A minibinder for a 3CxxC-type domain-containing protein

The target is a 3CxxC-type domain-containing protein from leotiomyceta, possibly a single domain of it.

Target sequence: MARRQYRPSETSSMHSSKHPEVSRLLAEDNLQFTFHKNDEDNGCTKSRDTAVMGRFICHNPKCVTDGWSSKQIAITIRMYPRREYNARVYHQRCKSCGSLSKPMLDDTYAERVAYWIKKWCGIQLEKPPHSGKSKGPHQKRFCEGCKAGHCSQLEYH

Starting binder sequence: MAKKYEYMERMTPEELKKWLKLEYLLNNDPEFRKRHGDSGDKIMRIVMEGKLTVDEMEYLLDDN

A model of the two together, with the target as the first chain:
Amino acid sequence: MARRQYRPSETSSMHSSKHPEVSRLLAEDNLQFTFHKNDEDNGCTKSRDTAVMGRFICHNPKCVTDGWSSKQIAITIRMYPRREYNARVYHQRCKSCGSLSKPMLDDTYAERVAYWIKKWCGIQLEKPPHSGKSKGPHQKRFCEGCKAGHCSQLEYH
Amino acid sequence: MAKKYEYMERMTPEELKKWLKLEYLLNNDPEFRKRHGDSGDKIMRIVMEGKLTVDEMEYLLDDN
Repeated sequence: MARRQYRPSETSSMHSSKHPEVSRLLAEDNLQFTFHKNDEDNGCTKSRDTAVMGRFICHNPKCVTDGWSSKQIAITIRMYPRREYNARVYHQRCKSCGSLSKPMLDDTYAERVAYWIKKWCGIQLEKPPHSGKSKGPHQKRFCEGCKAGHCSQLEYH
Repeated sequence: MAKKYEYMERMTPEELKKWLKLEYLLNNDPEFRKRHGDSGDKIMRIVMEGKLTVDEMEYLLDDN
């Protein structure tokens, strides 16, 4: 059995450190939102499952795999009353050893989160600029979003 | 080990400061070592191989 990572039971996380980037994008359309601290579905007024991109490393020291890239990192974007939002980002498992890994997210996180918030606020939007497909089929057994029922569709709109 | 010193010589002063701090914590701080362990050693090797940046290593070993 591979040695457990420092937080081996986490299957998702929130990335409040990315809020300044989201906030900057929202400010372009005169929107001000705050980050909702609780990872909860209760009380949200809008919710959307979509995908973002980033990189993972395999934290298992006994595994030969160093890391991987993904264009299909599942997230659930939520909006709450009083102009609050958050996004639950689902972790993935190393295909070689099964160890959980939290993603290192790229700029698509802030772009996608801001896109959906603006859309829910009624702002006319063009589709995001990149529309490429991820390499190969998304393997559900290595995606915690699929296990939780939250990665049925990619959104490039 | 010669590859390690070569990589460190290419770091900016800011990168080197971060690398040395994290290396020190992994080797000498029992609580930091307990949290990250051999996974931290793997991350440092990946950085030395050029497959991960020092800033990404700092993110991965940040206990926020």

All structures and binding changes here are computed predictions, not experimental observations.

Trial 1 makes three swaps in the binder, R35K, L52E and E56S, and predicted affinity decreases sharply. In the starting design, the loop residue L52 rests against the target's I57 and M104, while E56, in helix 5, forms a salt bridge with target R55 and also touches M104. R35, in helix 3, only grazes target Y6. The variant has no reliable docked position, so its contacts are unknown. A charge on the hydrophobic patch and a lost salt bridge are both plausible costs.

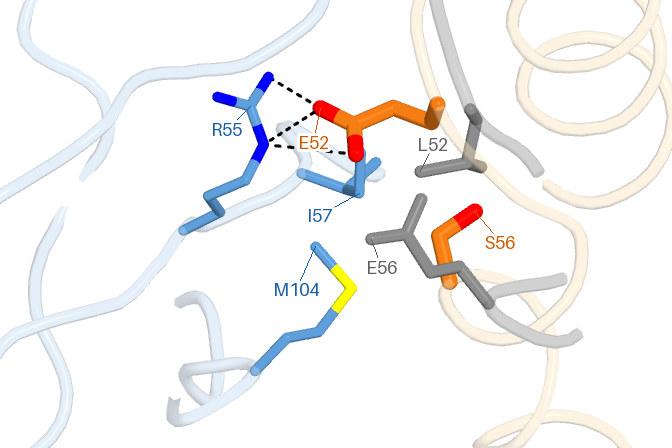
Binder swaps L52E and E56S near target R55, I57 and M104, with old side chains gray, new ones orange and target residues blue. Here and below, any dashes link polar atoms that lie close in one sampled model; some don't hold up in repeat predictions, and the text doesn't count them.

Trial 2 combines R35Y, K51E and E56L, and is predicted to bind far more weakly. The binder's loop residue K51 normally pairs with target D66, so glutamate would turn attraction into repulsion, and leucine at 56 cannot pair with target R55. The complex is too uncertain to confirm either effect.

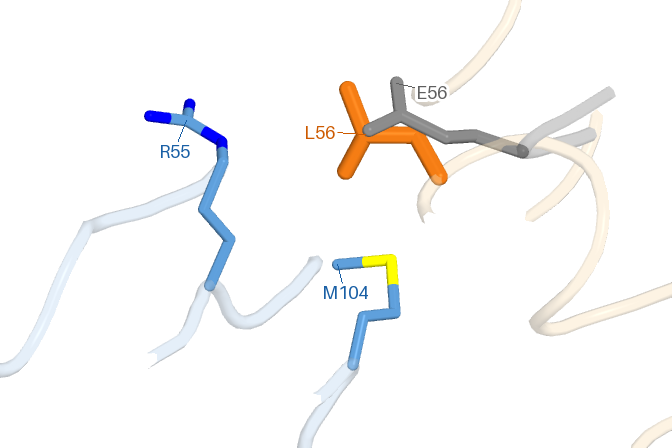
The binder's E56L swap beside target R55 and M104.

Trial 3 tests E56L alone, which is predicted to be very damaging. This one swap is enough to leave the binder without a convincing placement. Leucine could in principle pack against target M104, so the likely loss is the negative charge facing target R55.

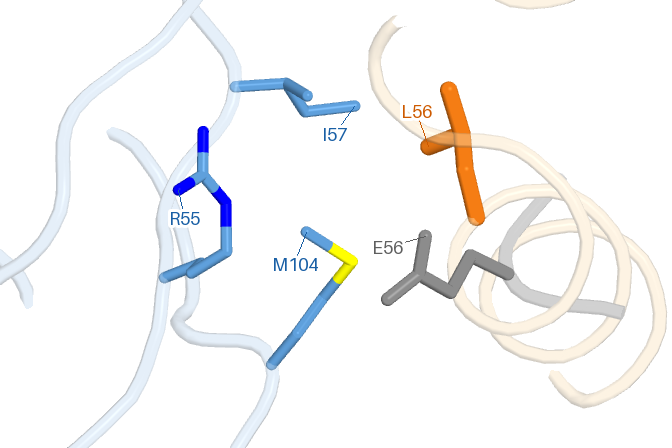
E56L on the binder, with target R55, I57 and M104.

In trial 4, R45N decreases predicted affinity. R45 reaches from the binder's helix 4 to form a salt bridge with target D66, whereas the shorter, neutral asparagine makes no lasting contact. The penalty is milder than for E56L, perhaps because binder K51 offers D66 a second positive partner.

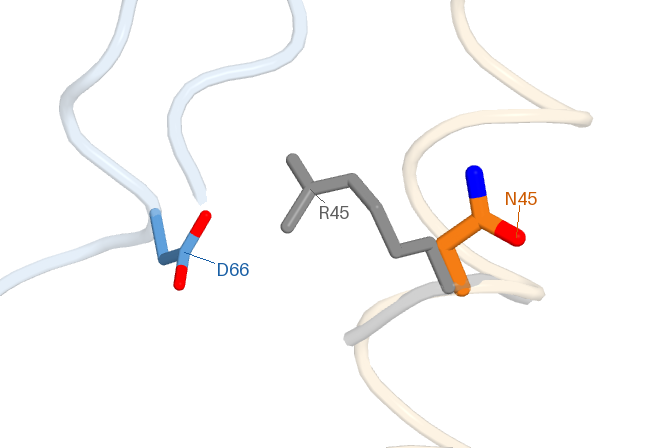
The binder's R45N swap next to target D66.

Trial 5 introduces S39T, K42R and K51R, and the variant is predicted to bind much more weakly. In helix 4 of the binder, S39 hydrogen bonds to target H59, including its backbone. K42 bonds to the backbone of target C58, N60, C63 and T65 and lies against P61. A lysine's compact charged tip suits such a cluster of carbonyls, where arginine's broad, flat group may not fit. That remains a guess, since three residues change and no clear binding mode emerges.

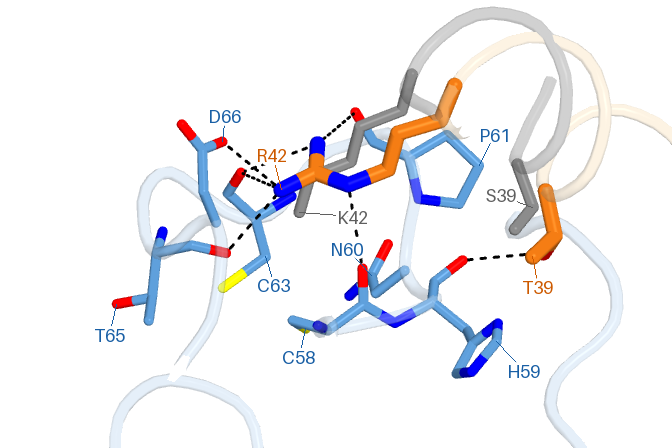
Binder K42R and S39T beside target C58, H59, N60, P61, C63, T65 and D66.

With I46V, K51E and L52M in trial 6, predicted affinity decreases steeply, and the docking is unresolved. Binder I46, in helix 4, leans on target D66, and valine would offer less surface there. K51E again points an acid at that aspartate, while L52M alters the side chain covering target I57 and M104. Their separate costs cannot be told apart.

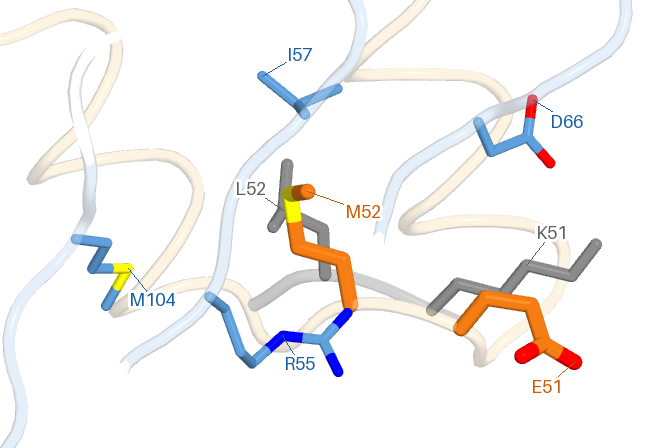
L52M and K51E in the binder, with target R55, I57, D66 and M104.

Trial 7 makes the single swap K51M, predicted to be severely damaging. Methionine still lies against target D66, and its backbone hydrogen bonds to target R55, but the salt bridge is gone. Because methionine has much of lysine's length and flexibility, the result suggests that the charge matters.

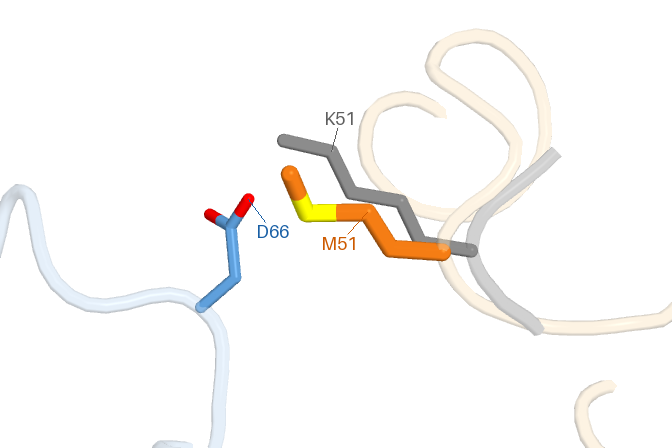
The binder's K51M swap beside target D66.

E56A, in trial 8, brings a large decrease in predicted affinity, with no trustworthy arrangement of the two chains. Small alanine now fares as poorly as bulky leucine at this binder position. Both lack the carboxylate that pairs with target R55, which seems a better explanation than crowding.

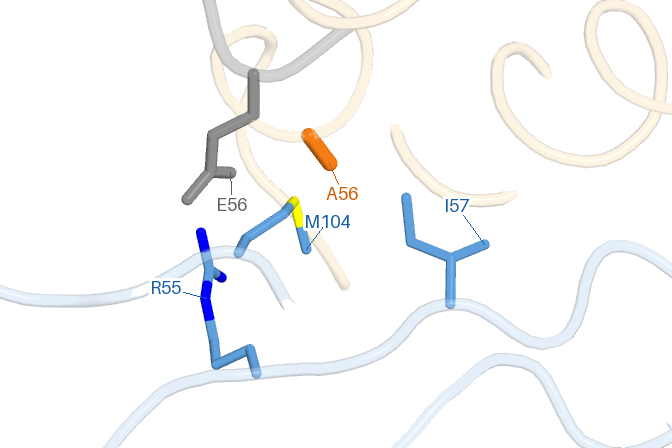
Binder E56A with target R55, I57 and M104.

Trial 9 isolates L52M, and the design is predicted to bind far more weakly. The binder's methionine keeps the contact with target I57 but loses the one with M104. Branched leucine may fit this surface better than a flexible, unbranched chain, though so small a change in contacts hardly explains so large a drop.

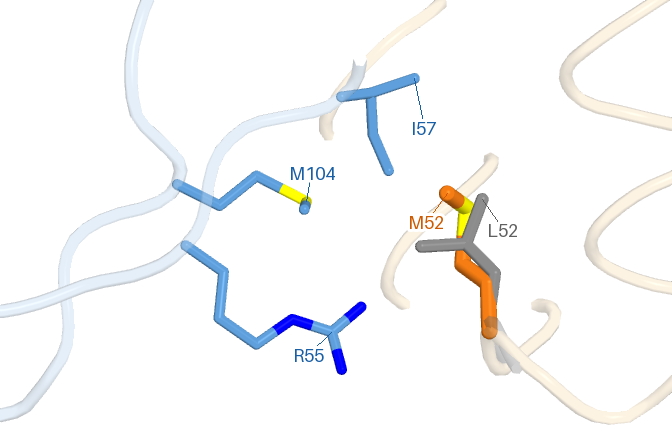
L52M in the binder loop, near target R55, I57 and M104.

Trial 10 brings together K42H, R45Y and E56K, a set predicted to be highly damaging. No dependable complex is obtained. Histidine probably cannot reproduce K42's bonds to the target backbone, tyrosine gives up the salt bridge to target D66, and lysine at 56 would face the like charge of target R55.

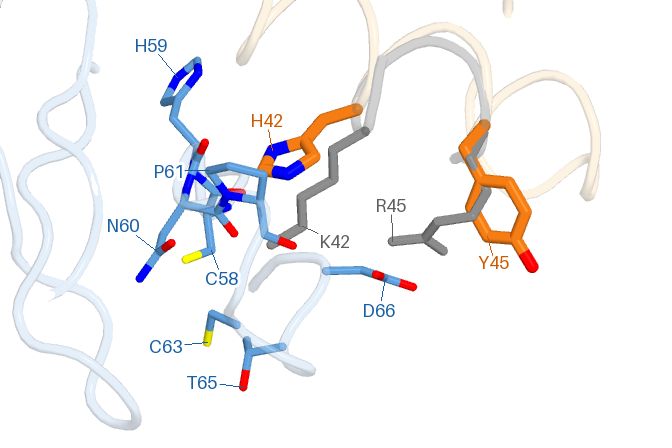
Binder K42H and R45Y, laid onto the earlier design's pose, beside target C58, H59, N60, P61, C63, T65 and D66.

For K42I, E49S and L52H in trial 11, predicted affinity decreases greatly and the binder's position is uncertain. E49, in helix 4, sits close to the like-charged target D66, so serine might relieve some repulsion. Any such benefit is hidden here: isoleucine has no side-chain donor for the target's carbonyls, and histidine would put a polar ring against target I57 and M104.

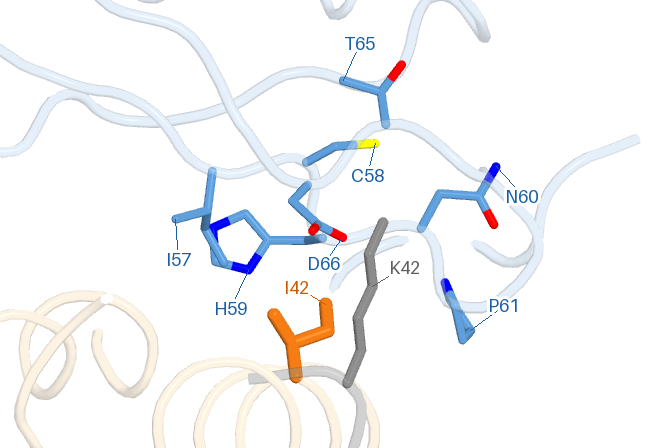
The binder's K42I, overlaid on the earlier design's pose, with target I57, C58, H59, N60, P61, T65 and D66.

Trial 12 tries K21E, I46K and M48R, and is predicted to bind much more weakly. Binder K21 in helix 2 and M48 in helix 4 have no regular contact with the target, while I46 touches target D66. A lysine there might seem a natural partner for the aspartate, yet the variant does not dock convincingly. Lost hydrophobic packing or a disturbed binder fold could be responsible, but the contacts do not say.

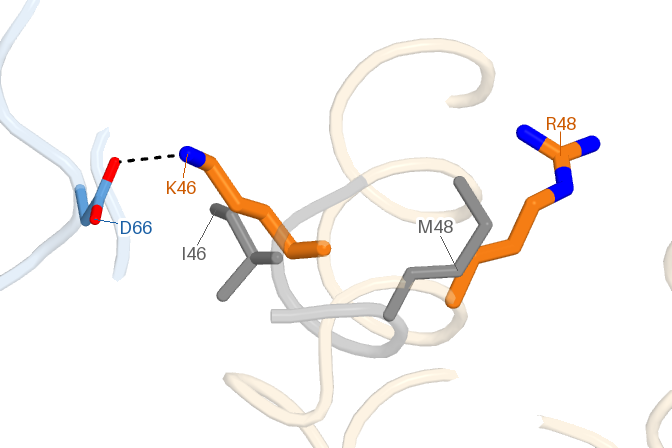
Binder swaps I46K and M48R, shown with target D66.

Trial 13 pairs R35K with I43V and Y59F, and predicted affinity decreases substantially. Binder positions 35 and 43 only brush the target before and after, with 43 in helix 4 near target I57 and H59. In helix 5, Y59 hydrogen bonds to target H15 and touches M104. Phenylalanine loses that bond and settles against target K102, P103 and M104, while binder K42 loses its contact with target P61. The missing hydroxyl is a reasonable suspect, but it is not tested alone.

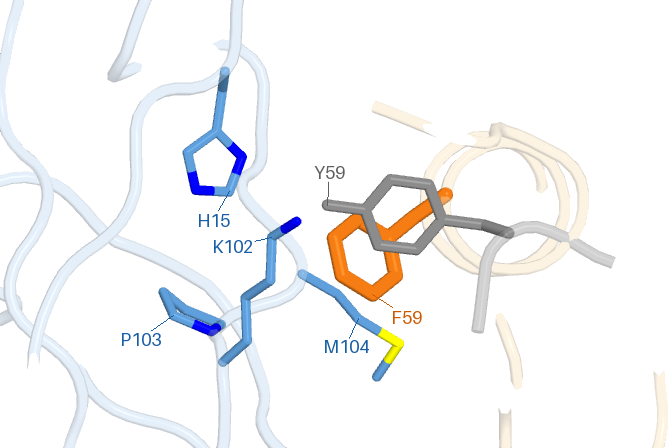
The binder's Y59F among target H15, K102, P103 and M104.

In trial 14, K42G, E49D and L60Q are together predicted to be very damaging, and no well-defined complex results. Glycine removes the binder's lysine anchor and may loosen helix 4, while aspartate keeps a negative charge near target D66. L60, in helix 5, ordinarily covers target I57, H59 and M104, a largely nonpolar surface that probably suits glutamine poorly.

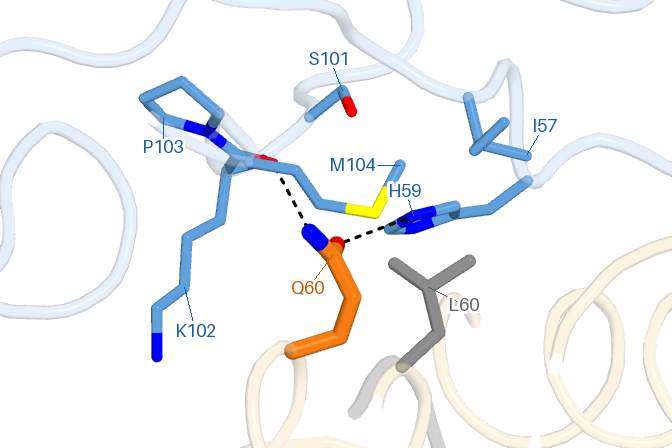
Binder L60Q near target I57, H59, S101, K102, P103 and M104.

Trial 15 makes the swap D38E, and predicted affinity increases. In the binder's helix 4, D38 forms a salt bridge with target R3 and touches P61. Glutamate keeps only the P61 contact, so the contacts do not explain the gain. Its greater helix propensity, or the extra methylene beside the proline, may help. This variant becomes the best design so far, and E38 is carried forward.

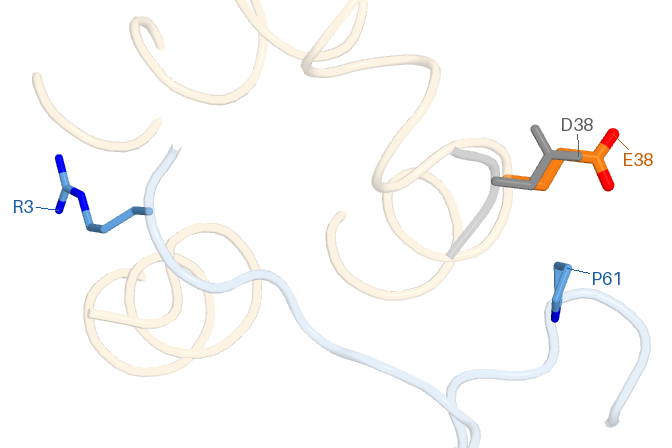
The binder's D38E swap with target R3 and P61.

Trial 16 adds K51R, which is predicted to bind more weakly than the best design so far. Arginine keeps both the salt bridge with target D66 and the backbone hydrogen bond to target R55. Binder K42 even gains contact with D66, and L60 with target H59. Nothing here accounts for the decrease, although alongside K51M it suggests that both the charge and the shape of lysine count. K51 stays.

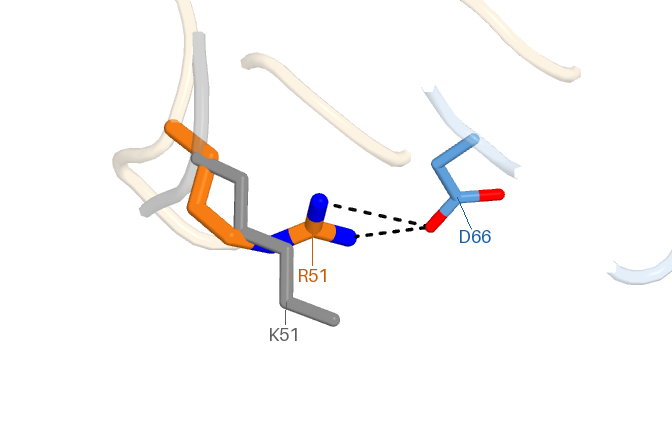
K51R on the binder, next to target D66.

Trial 17 adds R35K, L60F and D63S to the best design so far, a combination predicted to be advantageous. Binder position 35 stays clear of the target. F60 keeps leucine's contacts with target I57 and M104 and also reaches F56, extending the hydrophobic coverage. In helix 5, position 63 trades a salt bridge with target R4 for contact with K102. Elsewhere, binder Y59 now rests on target P103 and binder N64 on H59, while L52 leaves M104. The larger ring is an appealing explanation, but no swap is isolated. All three are kept.

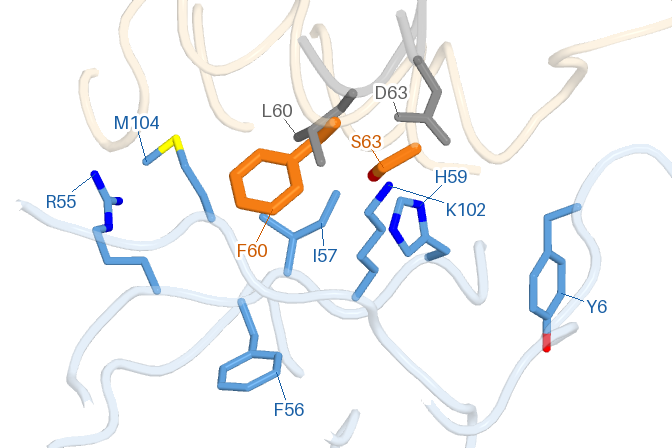
Binder L60F and D63S with target Y6, R55, F56, I57, H59, K102 and M104.

The best design overall carries R35K, D38E, L60F and D63S. Its modelled interface is confident, and it is predicted to bind far more tightly than the starting design.

Final binder sequence: MAKKYEYMERMTPEELKKWLKLEYLLNNDPEFRKKHGESGDKIMRIVMEGKLTVDEMEYFLDSN

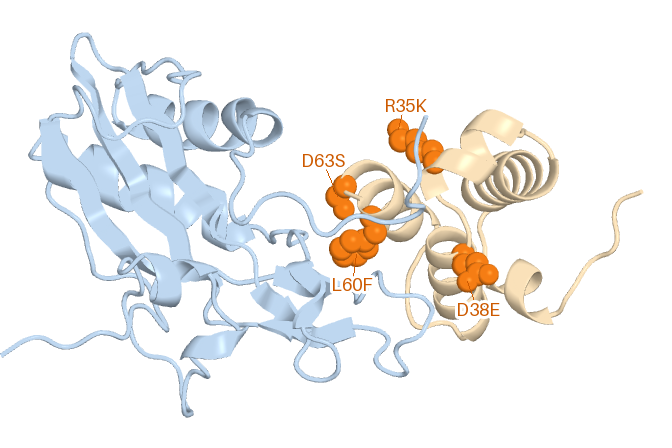
The whole final complex, with the target pale blue, the binder pale orange and side chains that differ from the start as orange spheres.

The predictions favor a binder that covers the target's I57 and M104 with hydrophobic side chains and matches the charges on either side. Leucine at binder position 52 and phenylalanine at 60 supply that cover, with I43 also on I57. Tyrosine at 59 lies on target P103 and M104 and hydrogen bonds to the P103 backbone. Single swaps support glutamate at 56 for target R55, and arginine at 45 and lysine at 51 for target D66, which binder I46 also touches.

Along the target loop from C58 to T65, the favored design offers S39 and K42 as hydrogen-bond partners for the backbone and E38 against P61. S39 and K42 are changed only alongside other residues, so their individual importance is inferred. Salt bridges to target R3 and R4 appear dispensable. The predictions argue against removing the charges at 45, 51 or 56, and against assuming that a similar side chain will do, since both L52M and K51R decrease predicted affinity.